A minibinder against a Weissella cibaria glycosyltransferase

The surface our binder covers, on a glycosyltransferase from Weissella cibaria, is built mostly from helices. It is rich in aromatic and other hydrophobic side chains, with a few arginines and lysines among them.

Here is the target sequence: MESDVMEFFINDVAVKRDSGGVYTVLESVYKSASANNGADSYTFLLGDVAFNDNHNVKVIKNVAMQKSYLRRIFFDWFSGAAIISKSKPDVYISMQNTAQIGLKKIPQFTYLHQPLPFQRTKKFSIFKKKERKMAFYQYVVGALIKGSLKFSNTKVIVQSQWLKNELVVRGLAKPNDIFVSFPKVKKISQIYQEQIVETEKVVFFFPSTAMVYKNHKVILEALSLLPKDIKRKIQIIFTLTESELINLTEIKSIPEEIVLTGRVNKQEVAEILSRSILIFPSYIETFGLPILEGKQIERPLIVADVPVLRESVSDYEDVQYFNPFDSRHLANIISDFVKNRTITRSVGFDEESGINTKLDNLLTLVKGEMSRHAKN

And here is the starting binder, a helical protein of 65 residues: MKYYFDDSDIFKLEVAWGFAKAVFAVFGATEENRRILREALARLDPAGNPKLAELLRRFRRFVDQ

The predicted pose of the binder on its target:
Amino acid sequence: MESDVMEFFINDVAVKRDSGGVYTVLESVYKSASANNGADSYTFLLGDVAFNDNHNVKVIKNVAMQKSYLRRIFFDWFSGAAIISKSKPDVYISMQNTAQIGLKKIPQFTYLHQPLPFQRTKKFSIFKKKERKMAFYQYVVGALIKGSLKFSNTKVIVQSQWLKNELVVRGLAKPNDIFVSFPKVKKISQIYQEQIVETEKVVFFFPSTAMVYKNHKVILEALSLLPKDIKRKIQIIFTLTESELINLTEIKSIPEEIVLTGRVNKQEVAEILSRSILIFPSYIETFGLPILEGKQIERPLIVADVPVLRESVSDYEDVQYFNPFDSRHLANIISDFVKNRTITRSVGFDEESGINTKLDNLLTLVKGEMSRHAKN
Amino acid sequence: MKYYFDDSDIFKLEVAWGFAKAVFAVFGATEENRRILREALARLDPAGNPKLAELLRRFRRFVDQ
Repeated sequence: MESDVMEFFINDVAVKRDSGGVYTVLESVYKSASANNGADSYTFLLGDVAFNDNHNVKVIKNVAMQKSYLRRIFFDWFSGAAIISKSKPDVYISMQNTAQIGLKKIPQFTYLHQPLPFQRTKKFSIFKKKERKMAFYQYVVGALIKGSLKFSNTKVIVQSQWLKNELVVRGLAKPNDIFVSFPKVKKISQIYQEQIVETEKVVFFFPSTAMVYKNHKVILEALSLLPKDIKRKIQIIFTLTESELINLTEIKSIPEEIVLTGRVNKQEVAEILSRSILIFPSYIETFGLPILEGKQIERPLIVADVPVLRESVSDYEDVQYFNPFDSRHLANIISDFVKNRTITRSVGFDEESGINTKLDNLLTLVKGEMSRHAKN
Repeated sequence: MKYYFDDSDIFKLEVAWGFAKAVFAVFGATEENRRILREALARLDPAGNPKLAELLRRFRRFVDQ
């Protein structure tokens, strides 16, 4: 019971207000810190985000670092150790993939959520103009991330066993220093299936943002390969705006089978998912949370054949895998659903509550590991 | 403010220089990127270490080209 008081230094300076799931993780950590009733204290190094000082939380804002990857890398590899050490924290946490080099006496945890340097499905090319930025992030920034893990004494928090295995195989961290924090969905116990009527279209759904590796293009290509009699029976729903889809894929006109919802909330996702087949063609993912959501309400899945997504599917049986770069393969699966499957809708759950995922609290995990280490 | 550093920092400085080369090759030697690197390097003090001082001098010259 003596000395349960800890001082934390938490770096998430890269996160922006519009960073999606990464912002949600920061928000959860900040709220947990602010609600702490003990004597623990927290220093956050942040950019322009809506989190402020309170009784046990100090926020240091550095917008220049938020806006410049070059400044952040120089901090992580070079200047940051002295700055962090001046505040004499009991533990340092990086939430932005790169460990701090040079922390000699301060225990460190790194929340690694960037799969790009570790996935083996797509090698981006510096010789292709459209791929050059991705290649820079995959290889140059990737080498800096990998080097930071290898040359620091950091423990690492990841979201999948696949990423843990990659770190071990590459010699970047020891197994006992890597902690897997699985995304979880709330269990729903009363799901049953209702057949759709013959006048309803077969709905395929891809909830995603407009990123090239999310791979909306393979769906559009597959659609163009389908015969008219199949096309008139289907609807494909993206959570993009028209301008996002056009800019992402350079398509000249939107096929009539495509429905564009723009950004949707949790209830809207649950409603659409309950009556659809999930297509998840992304070839670079941290975990693929929509797969967990589809499993929770017993949906048919069409999923890119990549290791992290196979882990997310796990032992769920109603899945078809396809080569994410093979639009004919995807077209054949879509056609088979229309011709040969009884299509159903999932009912018996509360769509108004939405589908919730839960991540372990990072501060609880870190404090638990610090307590175990101190007893040894 | 100056950051004093020692022999263990030679490796880190070589990595930072390699990264700067890659940034210039892929994104160009923009005035913004040159300014950021000048500011970072200006804060470093080799603390009388001649090998580190030479490396810093060469890195600074690269940034200004």

Every structure and outcome we discuss comes from a computational prediction rather than a measurement. Each mutant carries one swap, made on the best design so far, which we call the current lead.

We begin with a quick look at Arg35Pro, which is predicted to hurt binding badly. Arg35 sits in the binder's second helix, close to the target's Arg71, and proline removes that pairing of like charges. But the mutant can no longer be placed on the target with confidence. Proline lacks a backbone hydrogen bond donor, so it probably disrupts the helix.

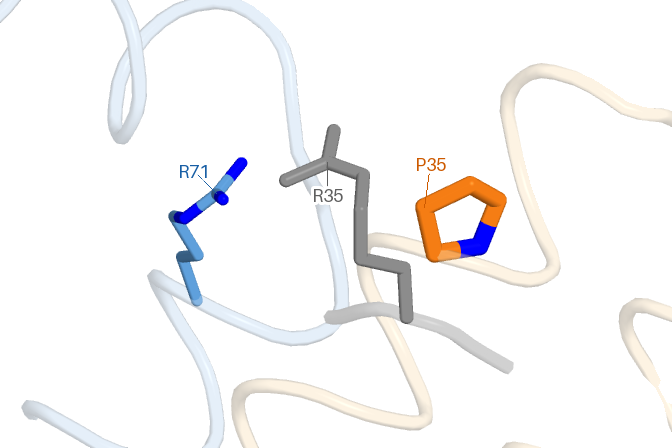
Arg35Pro near target Arg71, with the old side chain in gray, the new one in orange and the target's residues in blue. Throughout, dashed lines are the polar contacts of just the one model drawn; the discussion ignores those that don't recur across predictions.

Let's talk about Val26Met. It helps predicted binding, and this mutant becomes the current lead. In the first helix, methionine lies against the target's Arg132 and Phe136, just as valine does. Elsewhere, binder Leu37 and Leu41 come into contact with target Phe74. The longer side chain may fill its site more fully and let the binder settle more snugly.

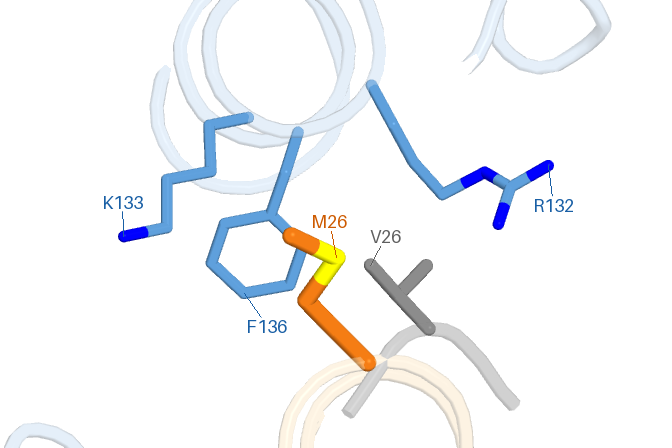
Val26Met with target Arg132, Lys133 and Phe136.

In the Glu32Trp mutant, modelled recognition of the target is poorer than in the current lead. Glu32, in the second helix, forms a salt bridge with target Arg71, whereas tryptophan only grazes that arginine. Binder Leu37 and Leu41 also let go of target Phe74, although Leu44 now meets it. Giving up a charge pair for poorly packed bulk is the likely cost.

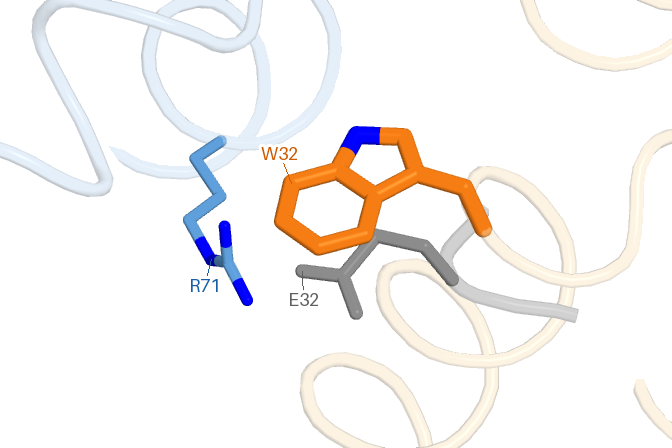
Glu32Trp beside target Arg71.

Set Phe59Ile against the current lead, and the computed advantage goes to the lead. Phe59 reaches from the binder's third helix to target Phe74, while the shorter isoleucine makes no lasting contact with the target. Binder Leu41 loses touch with Phe74 too, which suggests that the ring helps hold a hydrophobic cluster together.

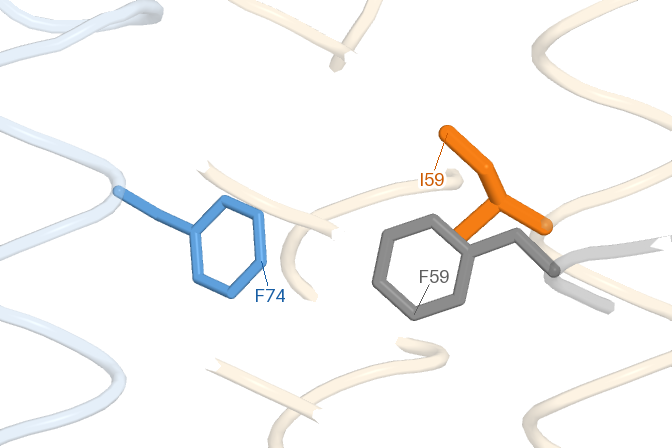
Phe59Ile with target Phe74.

Now we change the binder by Arg35Gln, and what follows is essentially no change in predicted binding. Glutamine takes away the positive charge near target Arg71 and finds no consistent partner on the target. Binder Glu32 also loses its salt bridge to Arg71, so a benefit and a cost may cancel. We keep the arginine, though this tie suggests that proline's trouble lies in the backbone.

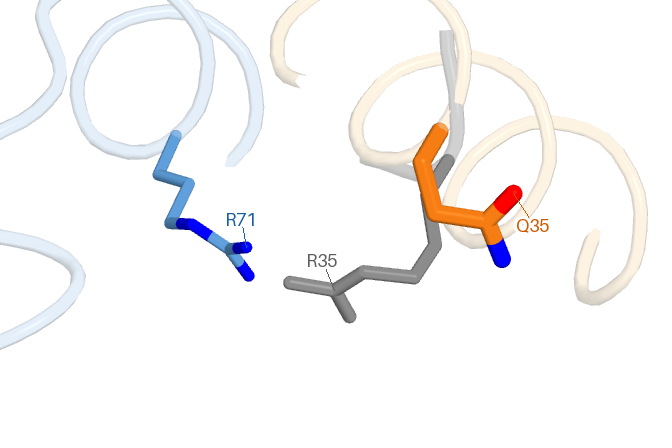
Arg35Gln near target Arg71.

For Lys12Leu, the computed verdict is strongly destabilizing for binding. In the current lead, this first-helix lysine rests against target Trp77, Phe78 and Ile101. With leucine, no reliable binding arrangement emerges. A hydrophobic residue might seem suited to such neighbours, but lysine offers a long, slender chain ending in a polar group, and leucine presumably cannot match that reach or chemistry.

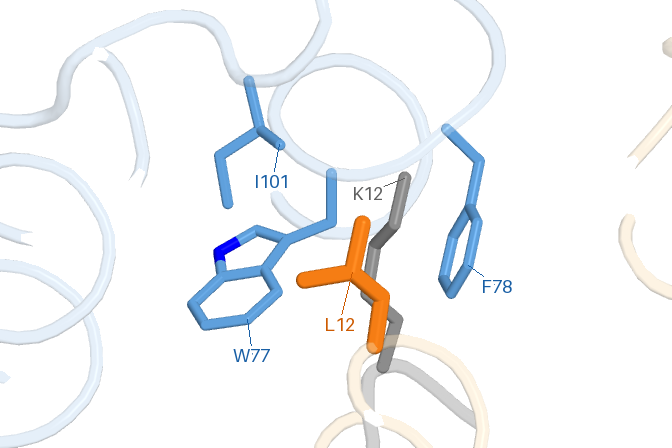
Lys12Leu among target Trp77, Phe78 and Ile101.

A quick pass over Ile36Met: it looks very harmful to predicted binding. Ile36, in the second helix, nestles against target Leu70 and Arg71, and with methionine the binder's position becomes uncertain. Both side chains are hydrophobic, so shape may be the issue, since isoleucine is compact and branched while methionine is long and flexible.

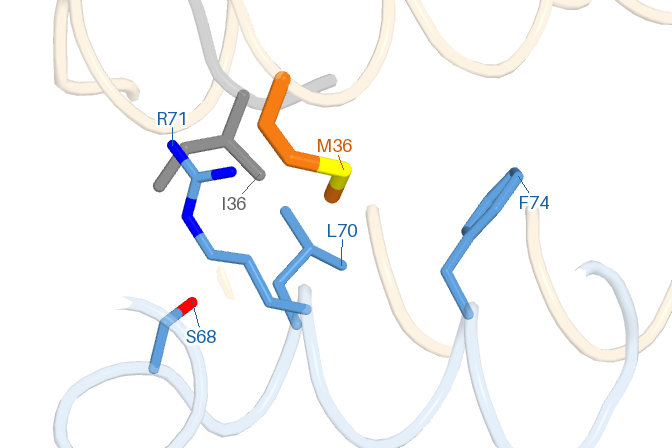
Ile36Met with target Ser68, Leu70, Arg71 and Phe74.

Let's turn to Phe19Leu. It sharply weakens modelled binding. From the first helix, Phe19 sits in a pocket lined by target Tyr69, Leu70, Ile73, Phe136, Val140 and Leu144. The mutant gives no trustworthy complex to inspect, but a reasonable inference is that leucine is too small to span the pocket as the ring does.

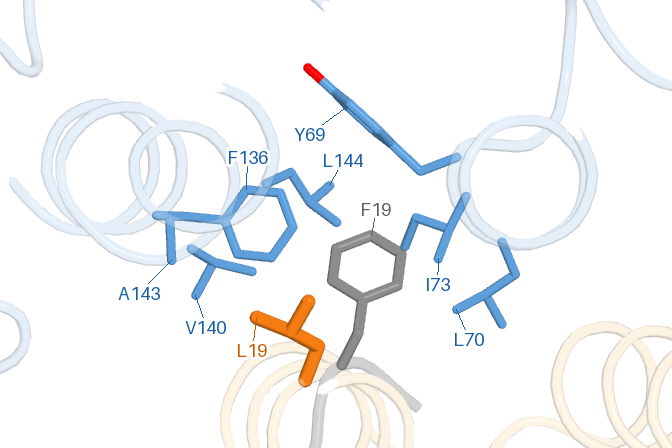
Phe19Leu amid target Tyr69, Leu70, Ile73, Phe136, Val140, Ala143 and Leu144.

With Val15Glu, predicted recognition is about equal to that of the current lead. Valine and glutamate both lean on target Trp77 from the first helix. Perhaps glutamate's carbon stem preserves the contact while its charge stays exposed to water. With no clear gain, valine stays.

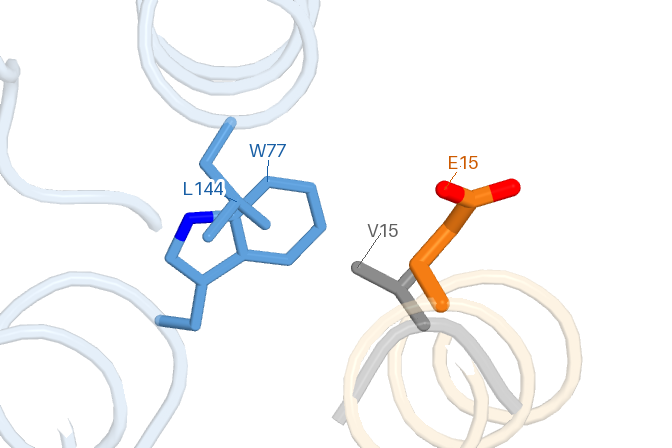
Val15Glu with target Trp77 and Leu144.

Between Ile36Thr and the current lead, the lead has the advantage in expected binding. Threonine still touches target Arg71 but loses isoleucine's contact with Leu70. It branches at the same carbon as isoleucine, which may explain why it costs less than methionine, yet it is shorter and more polar, a poorer partner for a leucine.

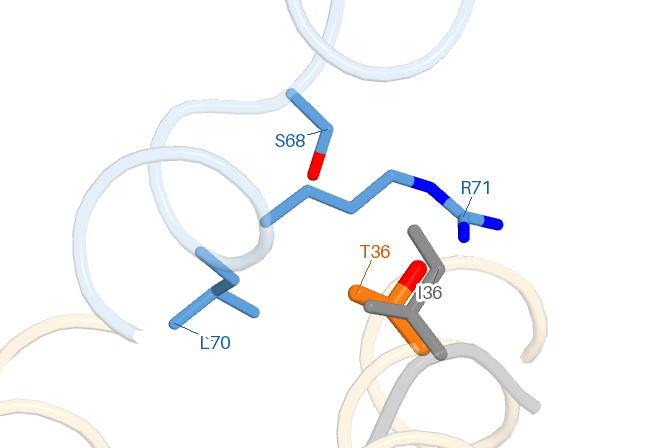
Ile36Thr with target Ser68, Leu70 and Arg71.

Next the binder takes the swap Met26Ser, and the result is a large drop in predicted binding. Serine keeps the contact with target Phe136 but no longer reaches Arg132, and binder Glu32 loses its salt bridge to target Arg71. Methionine outranks both valine and serine, so this position appears to reward a long, nonpolar side chain.

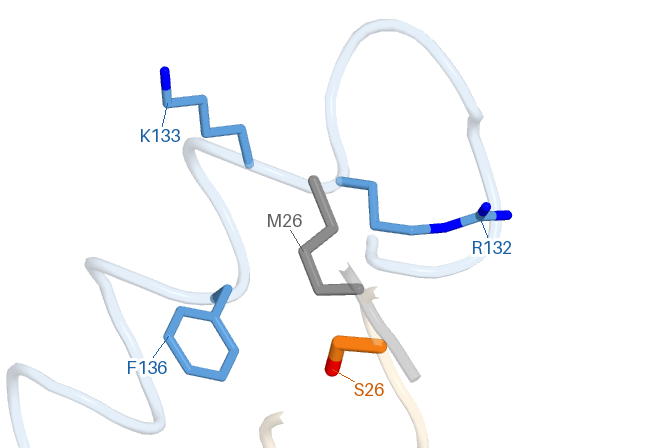
Met26Ser with target Arg132, Lys133 and Phe136.

The swap is Phe27Met, and the verdict is a much less stable complex, as modelled. Either residue meets target Phe136 from the first helix, so that contact alone does not explain the drop. However, the binder's neighbouring Met26 slips off target Arg132. A rigid ring may brace this end of the interface better than a flexible chain can.

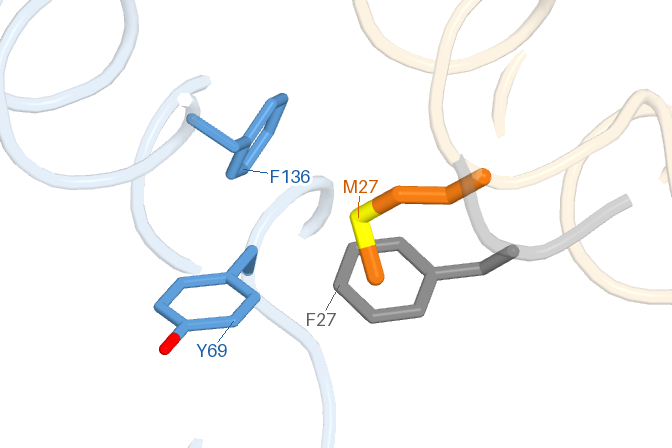
Phe27Met with target Tyr69 and Phe136.

Briefly, Ile36Gln: it is expected to damage binding severely. Where isoleucine fits against target Leu70 and Arg71, glutamine leaves the binder without a dependable placement. Both long replacements at this position fare worse than threonine, which points to a preference for branching next to the backbone, ideally in a hydrophobic side chain.

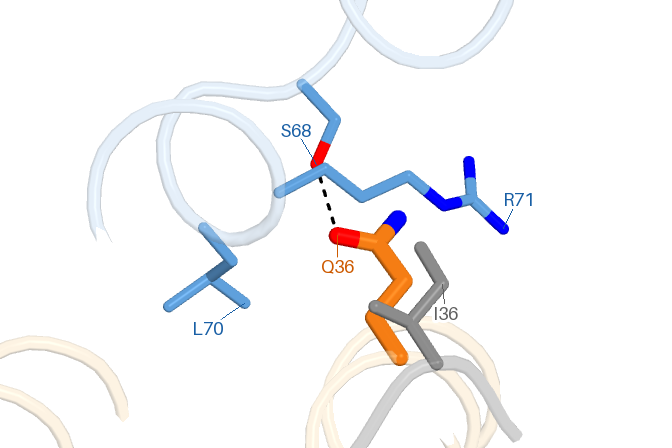
Ile36Gln with target Ser68, Leu70 and Arg71.

Let's consider Ala40Glu. It greatly improves predicted binding. In the second helix, alanine touches only target Phe74. Glutamate keeps that contact and adds a salt bridge to target Arg71, so its stem and its charged tip each have a partner. That apparently outweighs the loss of binder Glu32's bridge to Arg71 and the approach of binder Arg43 to the same positive charge. Glu40 joins Met26 in the current lead.

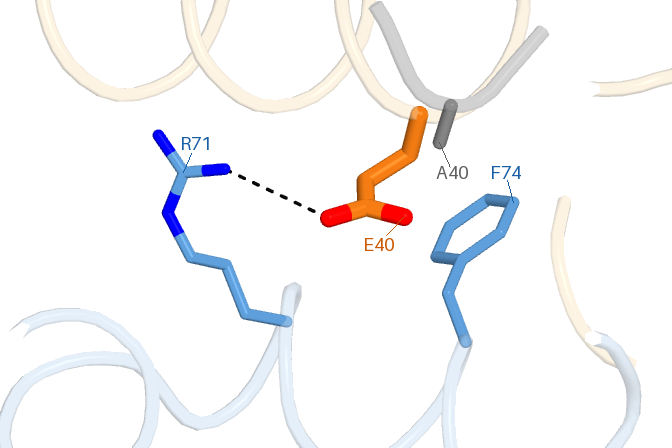
Ala40Glu with target Arg71 and Phe74.

In the Phe5Leu mutant, computed recognition improves on the current lead. Position 5 lies in the loop ahead of the binder's first helix, and both side chains contact target Phe78. With leucine there, binder Leu13 also reaches Phe78, and binder Leu44 reaches target Phe74. The smaller residue may let its neighbours close in, although those contacts also appear in poorer mutants and cannot be the whole explanation. We carry this swap forward.

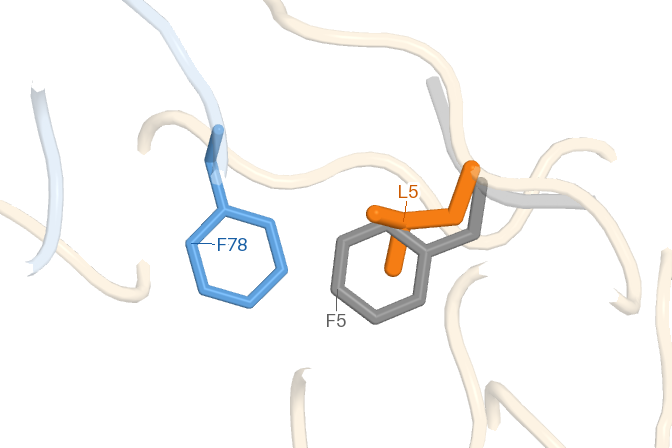
Phe5Leu beside target Phe78.

The best design overall is therefore Phe5Leu/Val26Met/Ala40Glu. Its interface is modelled with confidence, and it is predicted to bind far better than the start.

Here is its sequence: MKYYLDDSDIFKLEVAWGFAKAVFAMFGATEENRRILREELARLDPAGNPKLAELLRRFRRFVDQ

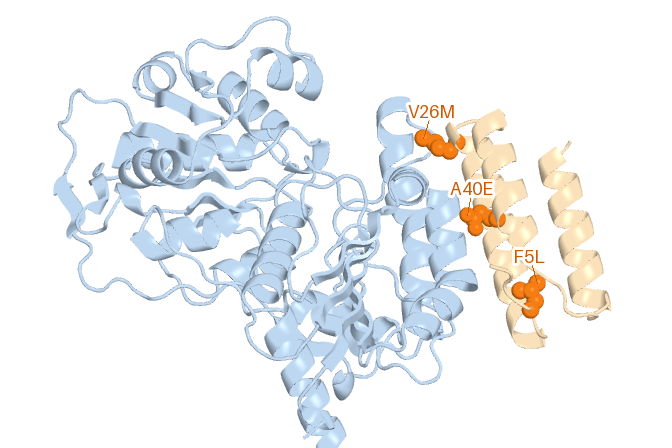
The whole final complex, with the target in pale blue, the binder in pale orange and the side chains of Phe5Leu/Val26Met/Ala40Glu as orange spheres.

So what does this target want from a binder? Along the first helix, the predictions favor aromatic rings at position 19, in the hydrophobic pocket, and at 27, against target Phe136. They also favor a long nonpolar residue at 26 and lysine at 12, which in the final model hydrogen bonds to the backbone of target Trp77. On the second helix, they prefer a branched, hydrophobic isoleucine at 36 and a glutamate at 40 that serves both target Arg71 and Phe74. Leucine at 5 and phenylalanine at 59 round out the packing on target Phe78 and Phe74.

There is some latitude for glutamate at 15 and glutamine at 35. The predictions argue against proline within the second helix, against trading the acid at 32 for a bulky ring, and against small or polar replacements at 26 and 36. Nor do they treat hydrophobic residues as interchangeable: on this surface, length, branching and ring shape all appear to matter.